Reading a binder interface on DarP, one mutant at a time

The target is DarP, the dual-action ribosomal maturation protein of Pseudomonadota; the chain used here may be one domain of it. All binding effects described below come from computer prediction, as do the structures; none has been measured.

Target sequence: MKPDKTENTEHGIEPVSKTKRKAEADALQAIGVTLTELPRDKLNKLDLPEALLDAVNEAKRITSNGALRRQMQYIGRLMRDIDTDPIVEQLQRWEGSHTEENARFHRLEQWRNRLIEDESALSEFISEFPNTEAQQVRNLIRNARREHAAGKPPKSSRELFKLLRSITEAPPPGTELSAD

The site is mostly helical. Target residues Ala23, Ala27, Ala30, Ile31, Val33, Leu68 and Met72 offer nonpolar surface. Around them lie charged residues: Glu14, Asp26, Glu37 and Glu95 are acidic, while Lys20, Lys60 and Arg69 are basic. A binder therefore has both greasy and charged surface to match.

The binder is a 69-residue minibinder with two helices joined by a loop.

Starting binder, the first template: MSLIDFGIEYLRELLRKYERRMRELKREIEESGGGDPELEEEFEIVFKVYKAIKRQLRALERRRRRRRR

Here is the predicted structure of the unmutated complex.
């Protein structure tokens, strides 16, 4: 007896294993496209197999869009035959130095904006950074709000950002003091 | 078209495929009332790879901005 629907699958559902294989191939393709944009000195540091390195360097010489598309597909196929984890790790290390600085900058902007706009944000900030001098931060917040309301240049907002940077980039309080 | 412009457009085409597939899966999950493990597993796979491709696209876009100085 069949208590469920006549079919066990819904429309448009592919087997998960086929979906996984297609998705992994597309991720490898994206990595391969990124490799074609690396300078040759960085490509040489990746220790790529000769066939892959040659294919990536050839892509740099192709000017026809049709030929480039075929070359990118060929590179993606070559990527399937190698262990790409070391390549991805190295690419992330090179991007990570820029990405980490940008991420810190972005978090600082978010904190500054929240501190100016939200009355509860200061207690949350101090919870995360306990050595914060709360009165100093409070004064800059008040001044930044006043400058904004008056249409003045955002001097205190910029100083708040600098203060937050110094607080958040300082070593954790326990690092030196915990000379355990 | 420059190599970096071609690469950016190539990855954008891939991302559009994944954006469409995620929309379809969200609709199917909602219509099923949630809790279908095969649909949720497929969505997780698609979303993970979407993020990986998007990361590569963002890297190329940053490189293009730096080169346009």
């Amino acid at each position: 007896m069949k208590p469920d629907k006549t079919e066990n699958t819904e429309h448009g559902i592919e087997p998960v294993s086929k979906t996984k294989r297609k998705a992994e191939a597309d991720a490898l393709q994206a990595i391969g496209v990124t490799l074609t944009e690396l300078p040759r000195d960085k490509l040489n540091k990746l220790d790529l197999p000769e066939a892959l390195l040659d294919a990536v360097n050839e892509a740099k010489r192709i000017t026809s869009n049709g030929a480039l598309r075929r070359q990118m597909q060929y590179i993606g196929r070559l990527m399937r035959d190698i262990d790409t984890d070391p390549i991805v790790e190295q690419l992330q290390r090179w991007e990570g130095s820029h990405t980490e600085e940008n991420a810190r900058f972005h978090r600082l902007e978010q904190w500054r904006n929240r501190l100016i706009e939200d009355e509860s944000a200061l207690s949350e900030f101090i919870s995360e950074f306990p050595n914060t001098e709360a009165q100093q931060v409070r004064n800059l917040i008040r001044n930044a709000r006043r400058e904004h309301a008056a249409g003045k240049p955002p001097k205190s907002s910029r100083e708040l950002f600098k203060l937050l940077r110094s607080i958040t980039e300082a070593p954790p309080p326990g690092t030196e003091l915990s000379a355990d | 078209m420059s190599l970096i412009d071609f690469g950016i457009e190539y990855l954008r085409e891939l991302l559009r495929k994944y954006e469409r597939r995620m929309r379809e899966l969200k609709r199917e999950i909602e219509e099923s009332g949630g809790g279908d493990p095969e649909l949720e597993e497929e969505f997780e796979i698609v979303f993970k790879v979407y993020k990986a491709i998007k990361r590569q696209l963002r890297a190329l876009e940053r490189r293009r901005r730096r080169r346009r100085r």

In its modelled complex, helix 1 places Leu3, Phe6, Tyr10 and Leu11 on the nonpolar surface, while Glu13 pairs with target Arg69 and Lys17 with target Asp26. Helix 2 adds Ile45, Val49 and Ile53, with arginines near target Glu37 and Glu95.

1. The first mutant changes the start of helix 1 and the far part of helix 2. p.Ile4Arg/p.Leu60Gln is predicted to impair binding, and by a wide margin, so the template stays. In the template, both residues pack on target Glu37, and the backbone of Ile4 also hydrogen-bonds to it. The mutant's predicted placement is too uncertain to read new contacts. Replacing two nonpolar side chains with polar ones may cost packing, but the pair cannot be separated.

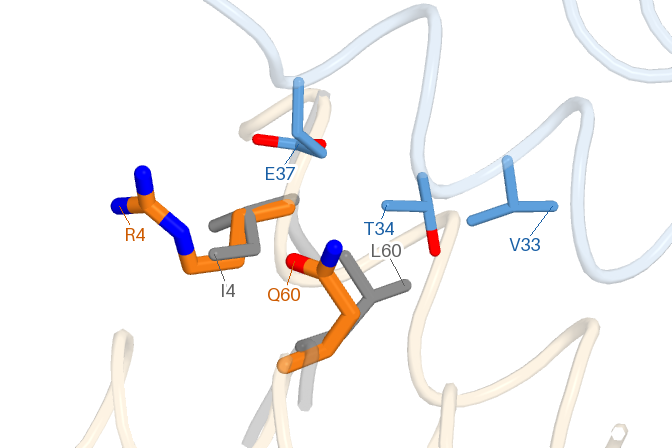
p.Ile4Arg/p.Leu60Gln near target Val33, Thr34 and Glu37; old side chains are gray, new ones orange and target residues blue. Throughout, dashed lines are the polar contacts of just the one model drawn; the description keeps to bonds found in a majority of the models.

2. Relative to the template, p.Glu13Tyr/p.Glu41Asp/p.Ile45Val makes the binder a far poorer predicted binder of the target; the template is kept. Glu13, in helix 1, forms a salt bridge with target Arg69, and Tyr13 finds no lasting partner. In helix 2, Asp41 loses the packing of Glu41 on target Val16, while Val45 still packs on target Lys20. The whole pose also moves. Losing the negative charge opposite Arg69 is a plausible contributor.

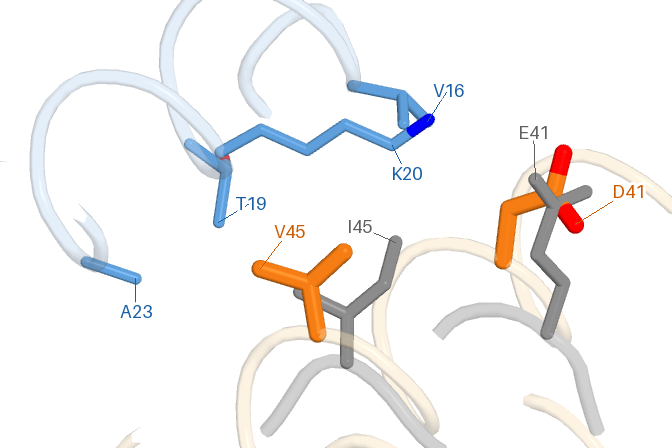
p.Glu41Asp and p.Ile45Val near target Val16, Thr19, Lys20 and Ala23.

3. Note re p.Phe6Met/p.Leu60Ile: predicted to weaken affinity for the target severely, leaving the template as it was. Phe6, in helix 1, packs on target Asn65, Leu68, Arg69 and Met72; Leu60, in helix 2, packs on target Glu37. The model cannot place the mutant reliably. Methionine is nonpolar but lacks the aromatic ring, which may matter at position 6.

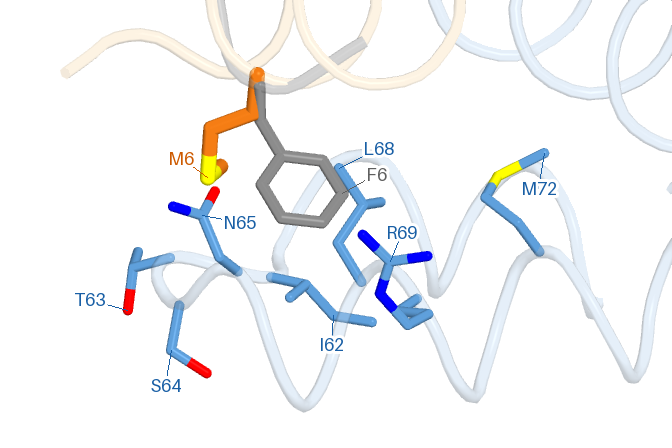
p.Phe6Met near target Asn65, Leu68, Arg69 and Met72.

4. p.Leu3Tyr/p.Leu14Val is predicted to impair binding, again by a large amount, and the template carries on. Both substitutions are in helix 1. Leu3 packs on target Thr36, Glu37, Lys60 and Leu68, and Leu14 on target Asp26. No trustworthy new contacts can be read. Tyrosine is bulkier and more polar than leucine, so it may suit the space at position 3 less well.

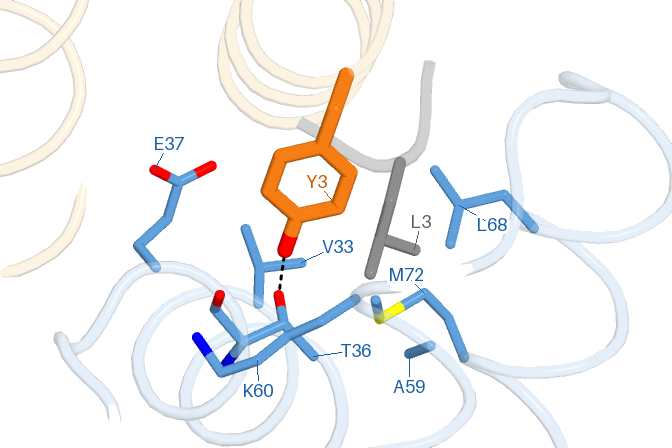
p.Leu3Tyr near target Thr36, Glu37, Lys60 and Leu68.

5. Relative to the template, p.Glu38Arg/p.Gln56Asn makes the binder an equivalent binder of the target, by prediction, and the template is retained. Both positions are in helix 2. Residue 38 touches target Val16 only lightly before and after. Asn56 keeps the packing on target Ala30 and the hydrogen bond to target Thr34, as might be expected from two side chains with the same amide group. Ile53 loses its packing on target Asp26 and Ala30, with no visible penalty overall.

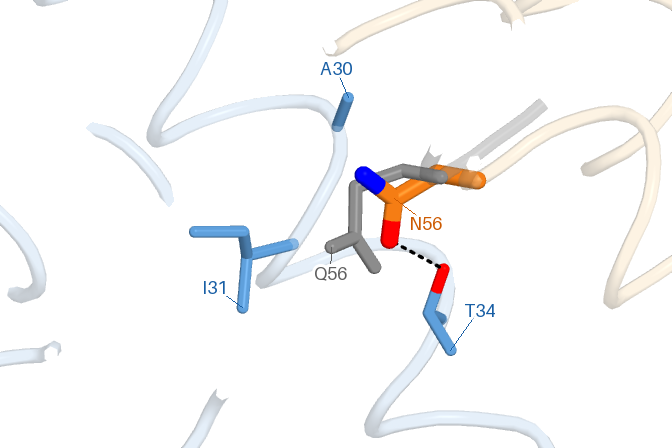
p.Gln56Asn near target Ala30, Ile31 and Thr34.

6. Note re p.Gly7Ser/p.Glu28Arg/p.Gln56His: predicted to improve affinity for the target, so this mutant becomes the template. Gly7, in helix 1, only grazes target Val33; Ser7 hydrogen-bonds to target Glu37 and packs on it. His56, in helix 2, keeps the bond to target Thr34 and adds packing on target Ile31. Residue 28 has no lasting contact either way. The added polar contact at Glu37 may help, though the three substitutions are not tested apart.

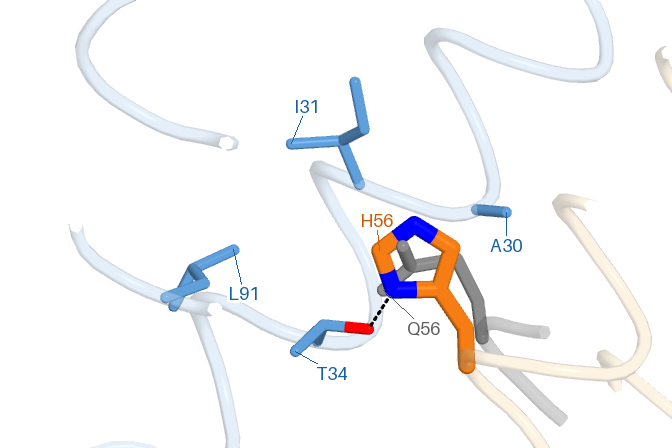
p.Gln56His near target Ala30, Ile31, Thr34 and Leu91.

7. p.Leu14Met/p.Glu42Gln is predicted to improve binding, and the mutant is the new template. In helix 1, Met14 keeps the packing on target Asp26 and extends it to Gln29. In helix 2, Glu42 bonds to target Thr19, whereas the side chain of Gln42 bonds to the backbone of target Glu14 and packs on Val16. Neutral glutamine may sit more easily than glutamate beside acidic Glu14. Which substitution matters more is unknown.

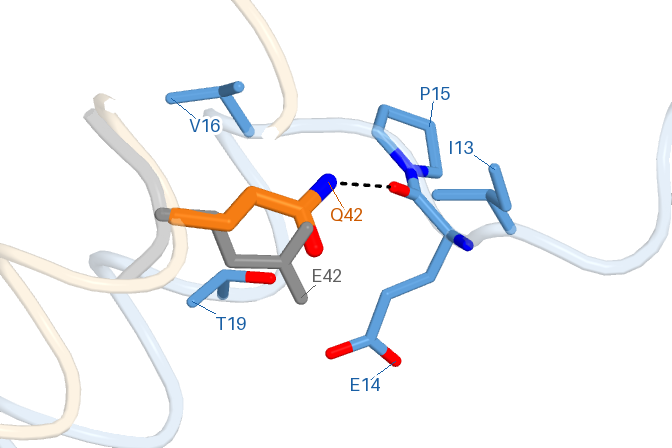
p.Glu42Gln near target Glu14, Val16 and Thr19.

8. Relative to the template, p.Ile4Pro/p.Phe6Arg/p.Glu41Arg makes the binder a far poorer predicted binder of the target, and the template stands. In helix 1, Pro4 loses the backbone bond to target Glu37, and Arg6 leaves the nonpolar patch to meet target Thr63. In helix 2, Arg41 gives up the salt bridge of Glu41 with target Lys20. Leu3 also loses most of its packing. Putting a charge where an aromatic ring sat is one likely cause among several.

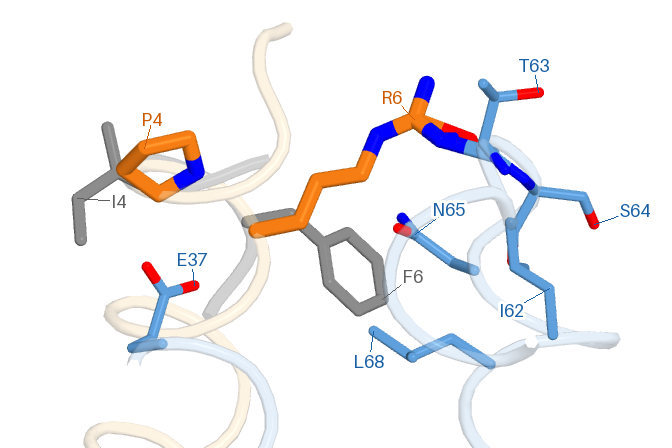
p.Ile4Pro and p.Phe6Arg near target Glu37, Thr63, Asn65 and Leu68, with the old binder laid onto the new pose.

9. Note re p.Leu3Tyr/p.Tyr18Met: predicted to weaken affinity for the target greatly; the template does not change. Both substitutions are in helix 1. Tyr3 retains packing only on target Leu68. Tyr18 hydrogen-bonds to target Asp26, but Met18 packs on target Ala27 instead, and the nearby salt bridge from Lys17 to Asp26 disappears. Methionine cannot offer Asp26 a polar partner, which may add to the loss.

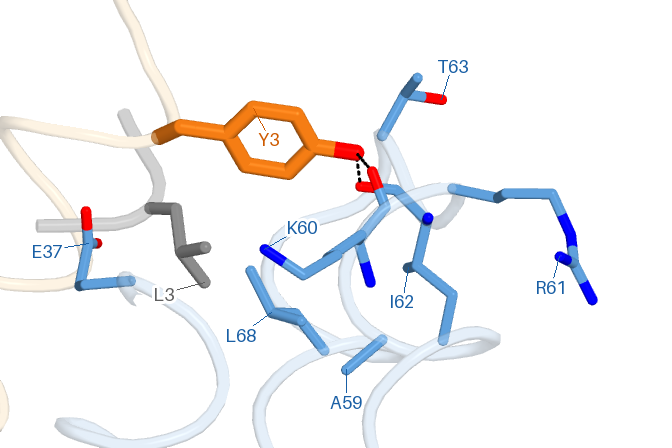
p.Leu3Tyr near target Glu37, Lys60, Thr63 and Leu68.

10. p.Tyr10Lys/p.Met14Ala is predicted to impair binding, and heavily, so the template remains. Tyr10, midway along helix 1, packs on target Gln29, Val33, Arg69 and Met72; Met14, one turn on, packs on target Asp26 and Gln29. The mutant has no dependable pose. Lysine brings a positive charge towards Arg69 and lacks tyrosine's ring, while alanine is much shorter than methionine; either change could contribute.

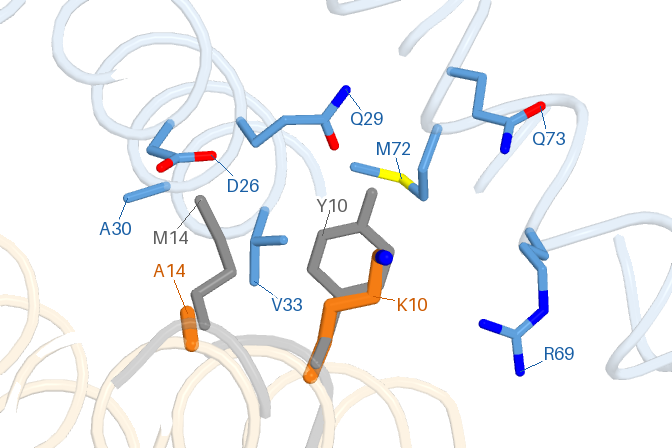
p.Tyr10Lys and p.Met14Ala near target Asp26, Gln29, Val33, Arg69 and Met72.

11. Relative to the template, p.Ile53Phe/p.Arg63Lys makes the binder a far poorer predicted binder of the target, and is not carried forward. Both positions are in helix 2. Phe53 actually gains packing on target Asp26 and Ala30. Lys63 keeps the side-chain bond to the backbone of target Glu37 but loses the packing there. Leu3 and Tyr10 each lose a contact as well. These modest changes do not explain so large a drop.

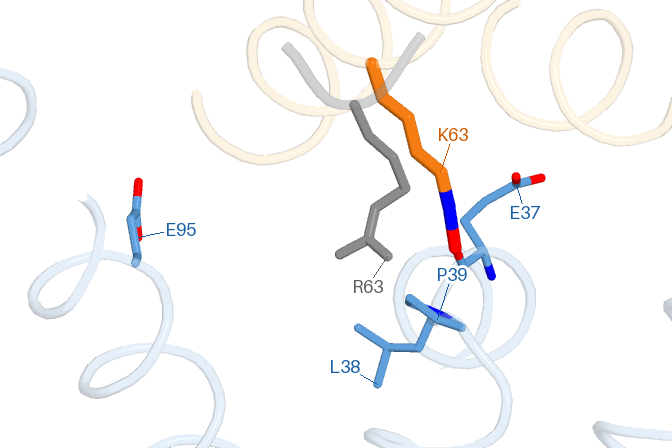
p.Arg63Lys near target Glu37, Leu38, Pro39 and Glu95.

12. Note re p.Glu40Val/p.Ala52Phe: predicted to improve affinity for the target, which makes this mutant the template. Both substitutions are in helix 2. Residue 40 makes no lasting contact before or after. Ala52 makes none either, but Phe52 packs on target Ala27, Ile31 and Val88. A large nonpolar ring probably suits this nonpolar surface, although Val40 is not ruled out as a contributor.

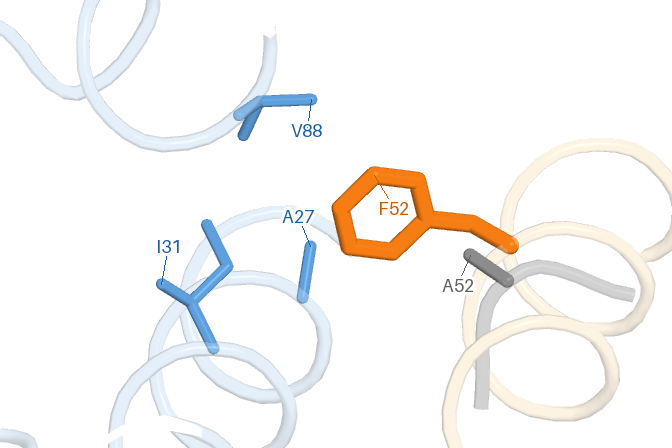
p.Ala52Phe near target Ala27, Ile31 and Val88.

13. p.Arg16Glu/p.Lys51Ala is predicted to make no real difference to binding, and the template stays in place. Arg16 is in helix 1 and Lys51 in helix 2, and neither residue has a steady target contact before or after substitution. Even reversing a charge at position 16 seems to matter little, presumably because it lies away from the interface.

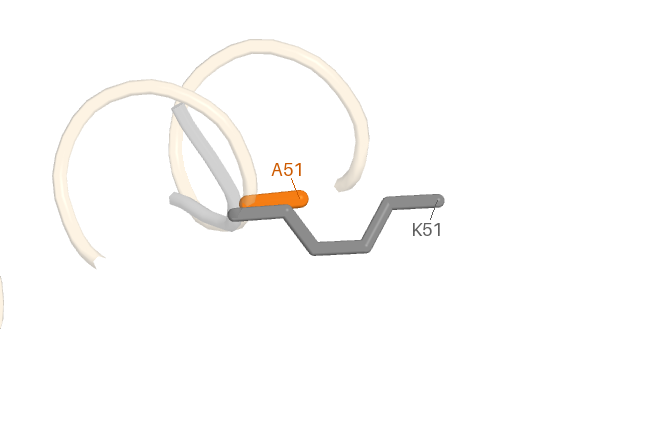
p.Lys51Ala, with no target residue close enough to be drawn.

14. Relative to the template, p.Tyr10Gln/p.Asp36Glu makes the binder a far poorer predicted binder of the target; the template is unchanged. Gln10 barely reaches the target residues that Tyr10 packs on, and Glu36, in the loop, only brushes target Ile13. The salt bridge from Arg67 to target Glu37 is also lost. Glutamine has neither the ring nor the size of tyrosine, a likely reason for the lost packing.

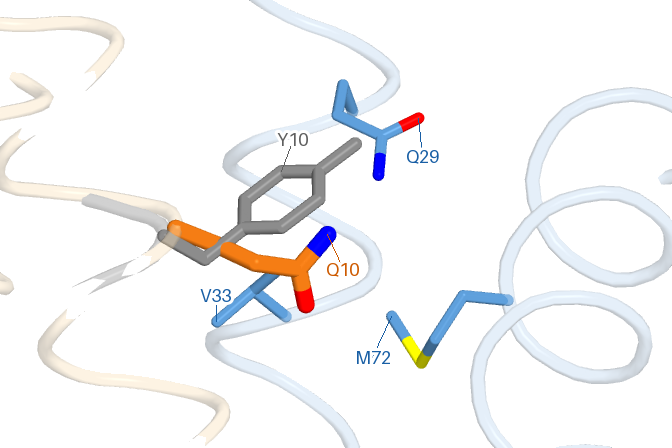
p.Tyr10Gln near target Gln29, Val33 and Met72, with the old binder laid onto the new pose.

15. Note re p.Phe6Leu/p.Asp36Glu/p.Ile45Lys: predicted to weaken affinity for the target sharply, and the template is kept. Phe6 packs on target Asn65, Leu68, Arg69 and Met72, while Ile45, in helix 2, packs on target Thr19 and Lys20. Asp36 has no steady contact. The mutant's pose is unreliable. Lys45 would bring a positive charge near Lys20, and Leu6 lacks the ring; either could contribute.

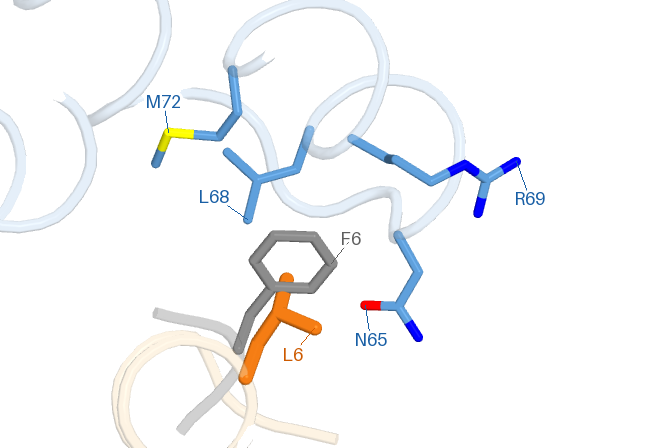
p.Phe6Leu near target Asn65, Leu68, Arg69 and Met72.

16. p.Tyr18Lys/p.Leu60Ser is predicted to improve binding, and the mutant becomes the template. In helix 1, Lys18 replaces tyrosine's hydrogen bond to target Asp26 with a salt bridge. In helix 2, Ser60 exchanges leucine's packing on target Glu37 for a hydrogen bond. Leu3, Ile4 and Ile53 each lose a contact, yet the prediction still favors the pair. Opposite charges at Lys18 and Asp26 may help.

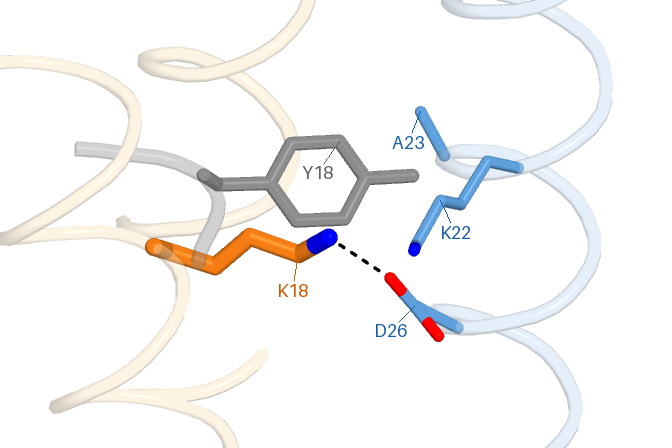
p.Tyr18Lys near target Lys22, Ala23 and Asp26.

17. Relative to the template, p.Phe6Glu/p.Glu41Ser makes the binder a far poorer predicted binder of the target, and the template holds. Glu6 packs only on target Asn65, and Ser41 barely meets target Val16. The pose shifts, and Leu3, Met14 and Val49 lose contacts too. A charged side chain is probably a poor substitute for phenylalanine on this nonpolar patch.

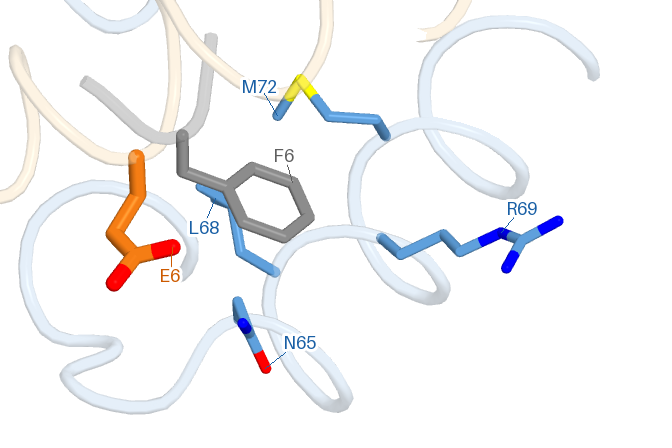
p.Phe6Glu near target Asn65, Leu68, Arg69 and Met72.

18. Note re p.Ala59Ser/p.Ser60Leu: predicted to leave affinity for the target as is, so the template is not replaced. Both positions are in helix 2. Ser59 trades packing on target Glu95 for a hydrogen bond, and Leu60 packs on target Glu37 where Ser60 bonds to it. Arg63 loses its salt bridges to both glutamates but gains a bond to the backbone of Glu37. These gains and losses may roughly cancel.

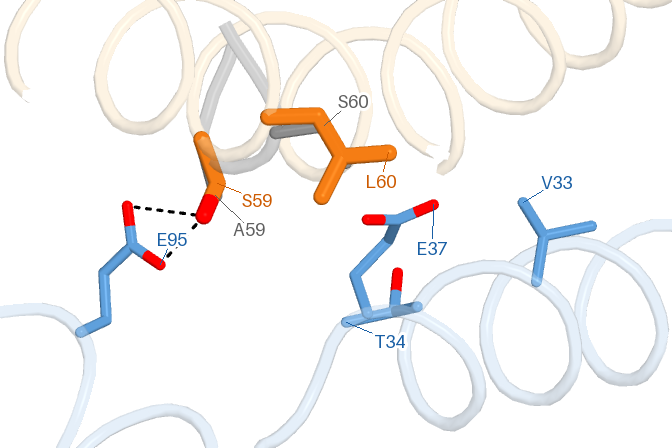
p.Ala59Ser and p.Ser60Leu near target Val33, Thr34, Glu37 and Glu95.

The best design overall is the p.Tyr18Lys/p.Leu60Ser mutant, which also carries the seven substitutions accepted before it. It is predicted to be a far better binder than the starting design.

Final binder: MSLIDFSIEYLREMLRKKERRMRELKRRIEESGGGDPELVEQFEIVFKVYKFIKRHLRASERRRRRRRR

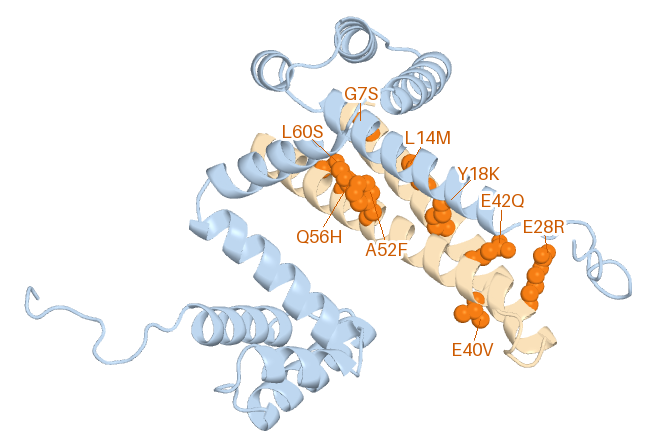
The whole final complex, with the target pale blue, the binder pale orange and the side chains that differ from the start as orange spheres.

What this target wants from a binder, as far as the predictions go, is a nonpolar core edged with matched charges. They favor phenylalanine at position 6: methionine, leucine, arginine and glutamate all appear in much poorer mutants, though always alongside other substitutions. They likewise favor tyrosine at 10 over lysine or glutamine, and leucine at 3 over tyrosine, with the same caution. Position 14 seems to want a long nonpolar side chain such as methionine, and position 52 a large aromatic one.

At the edges, the predictions favor lysine at 18 facing target Asp26, glutamate at 13 facing target Arg69, and arginine at 63 near target Glu37 and Glu95. Glutamate at 41 is best left alone, since every mutant that changes it is predicted to fare far worse, again in company. Position 56 accepts glutamine, asparagine or histidine, and position 60 appears to accept serine or leucine. What to avoid is charge or lost bulk on the nonpolar patch. Substitutions that never touch the target, as at 16 and 51, promise little.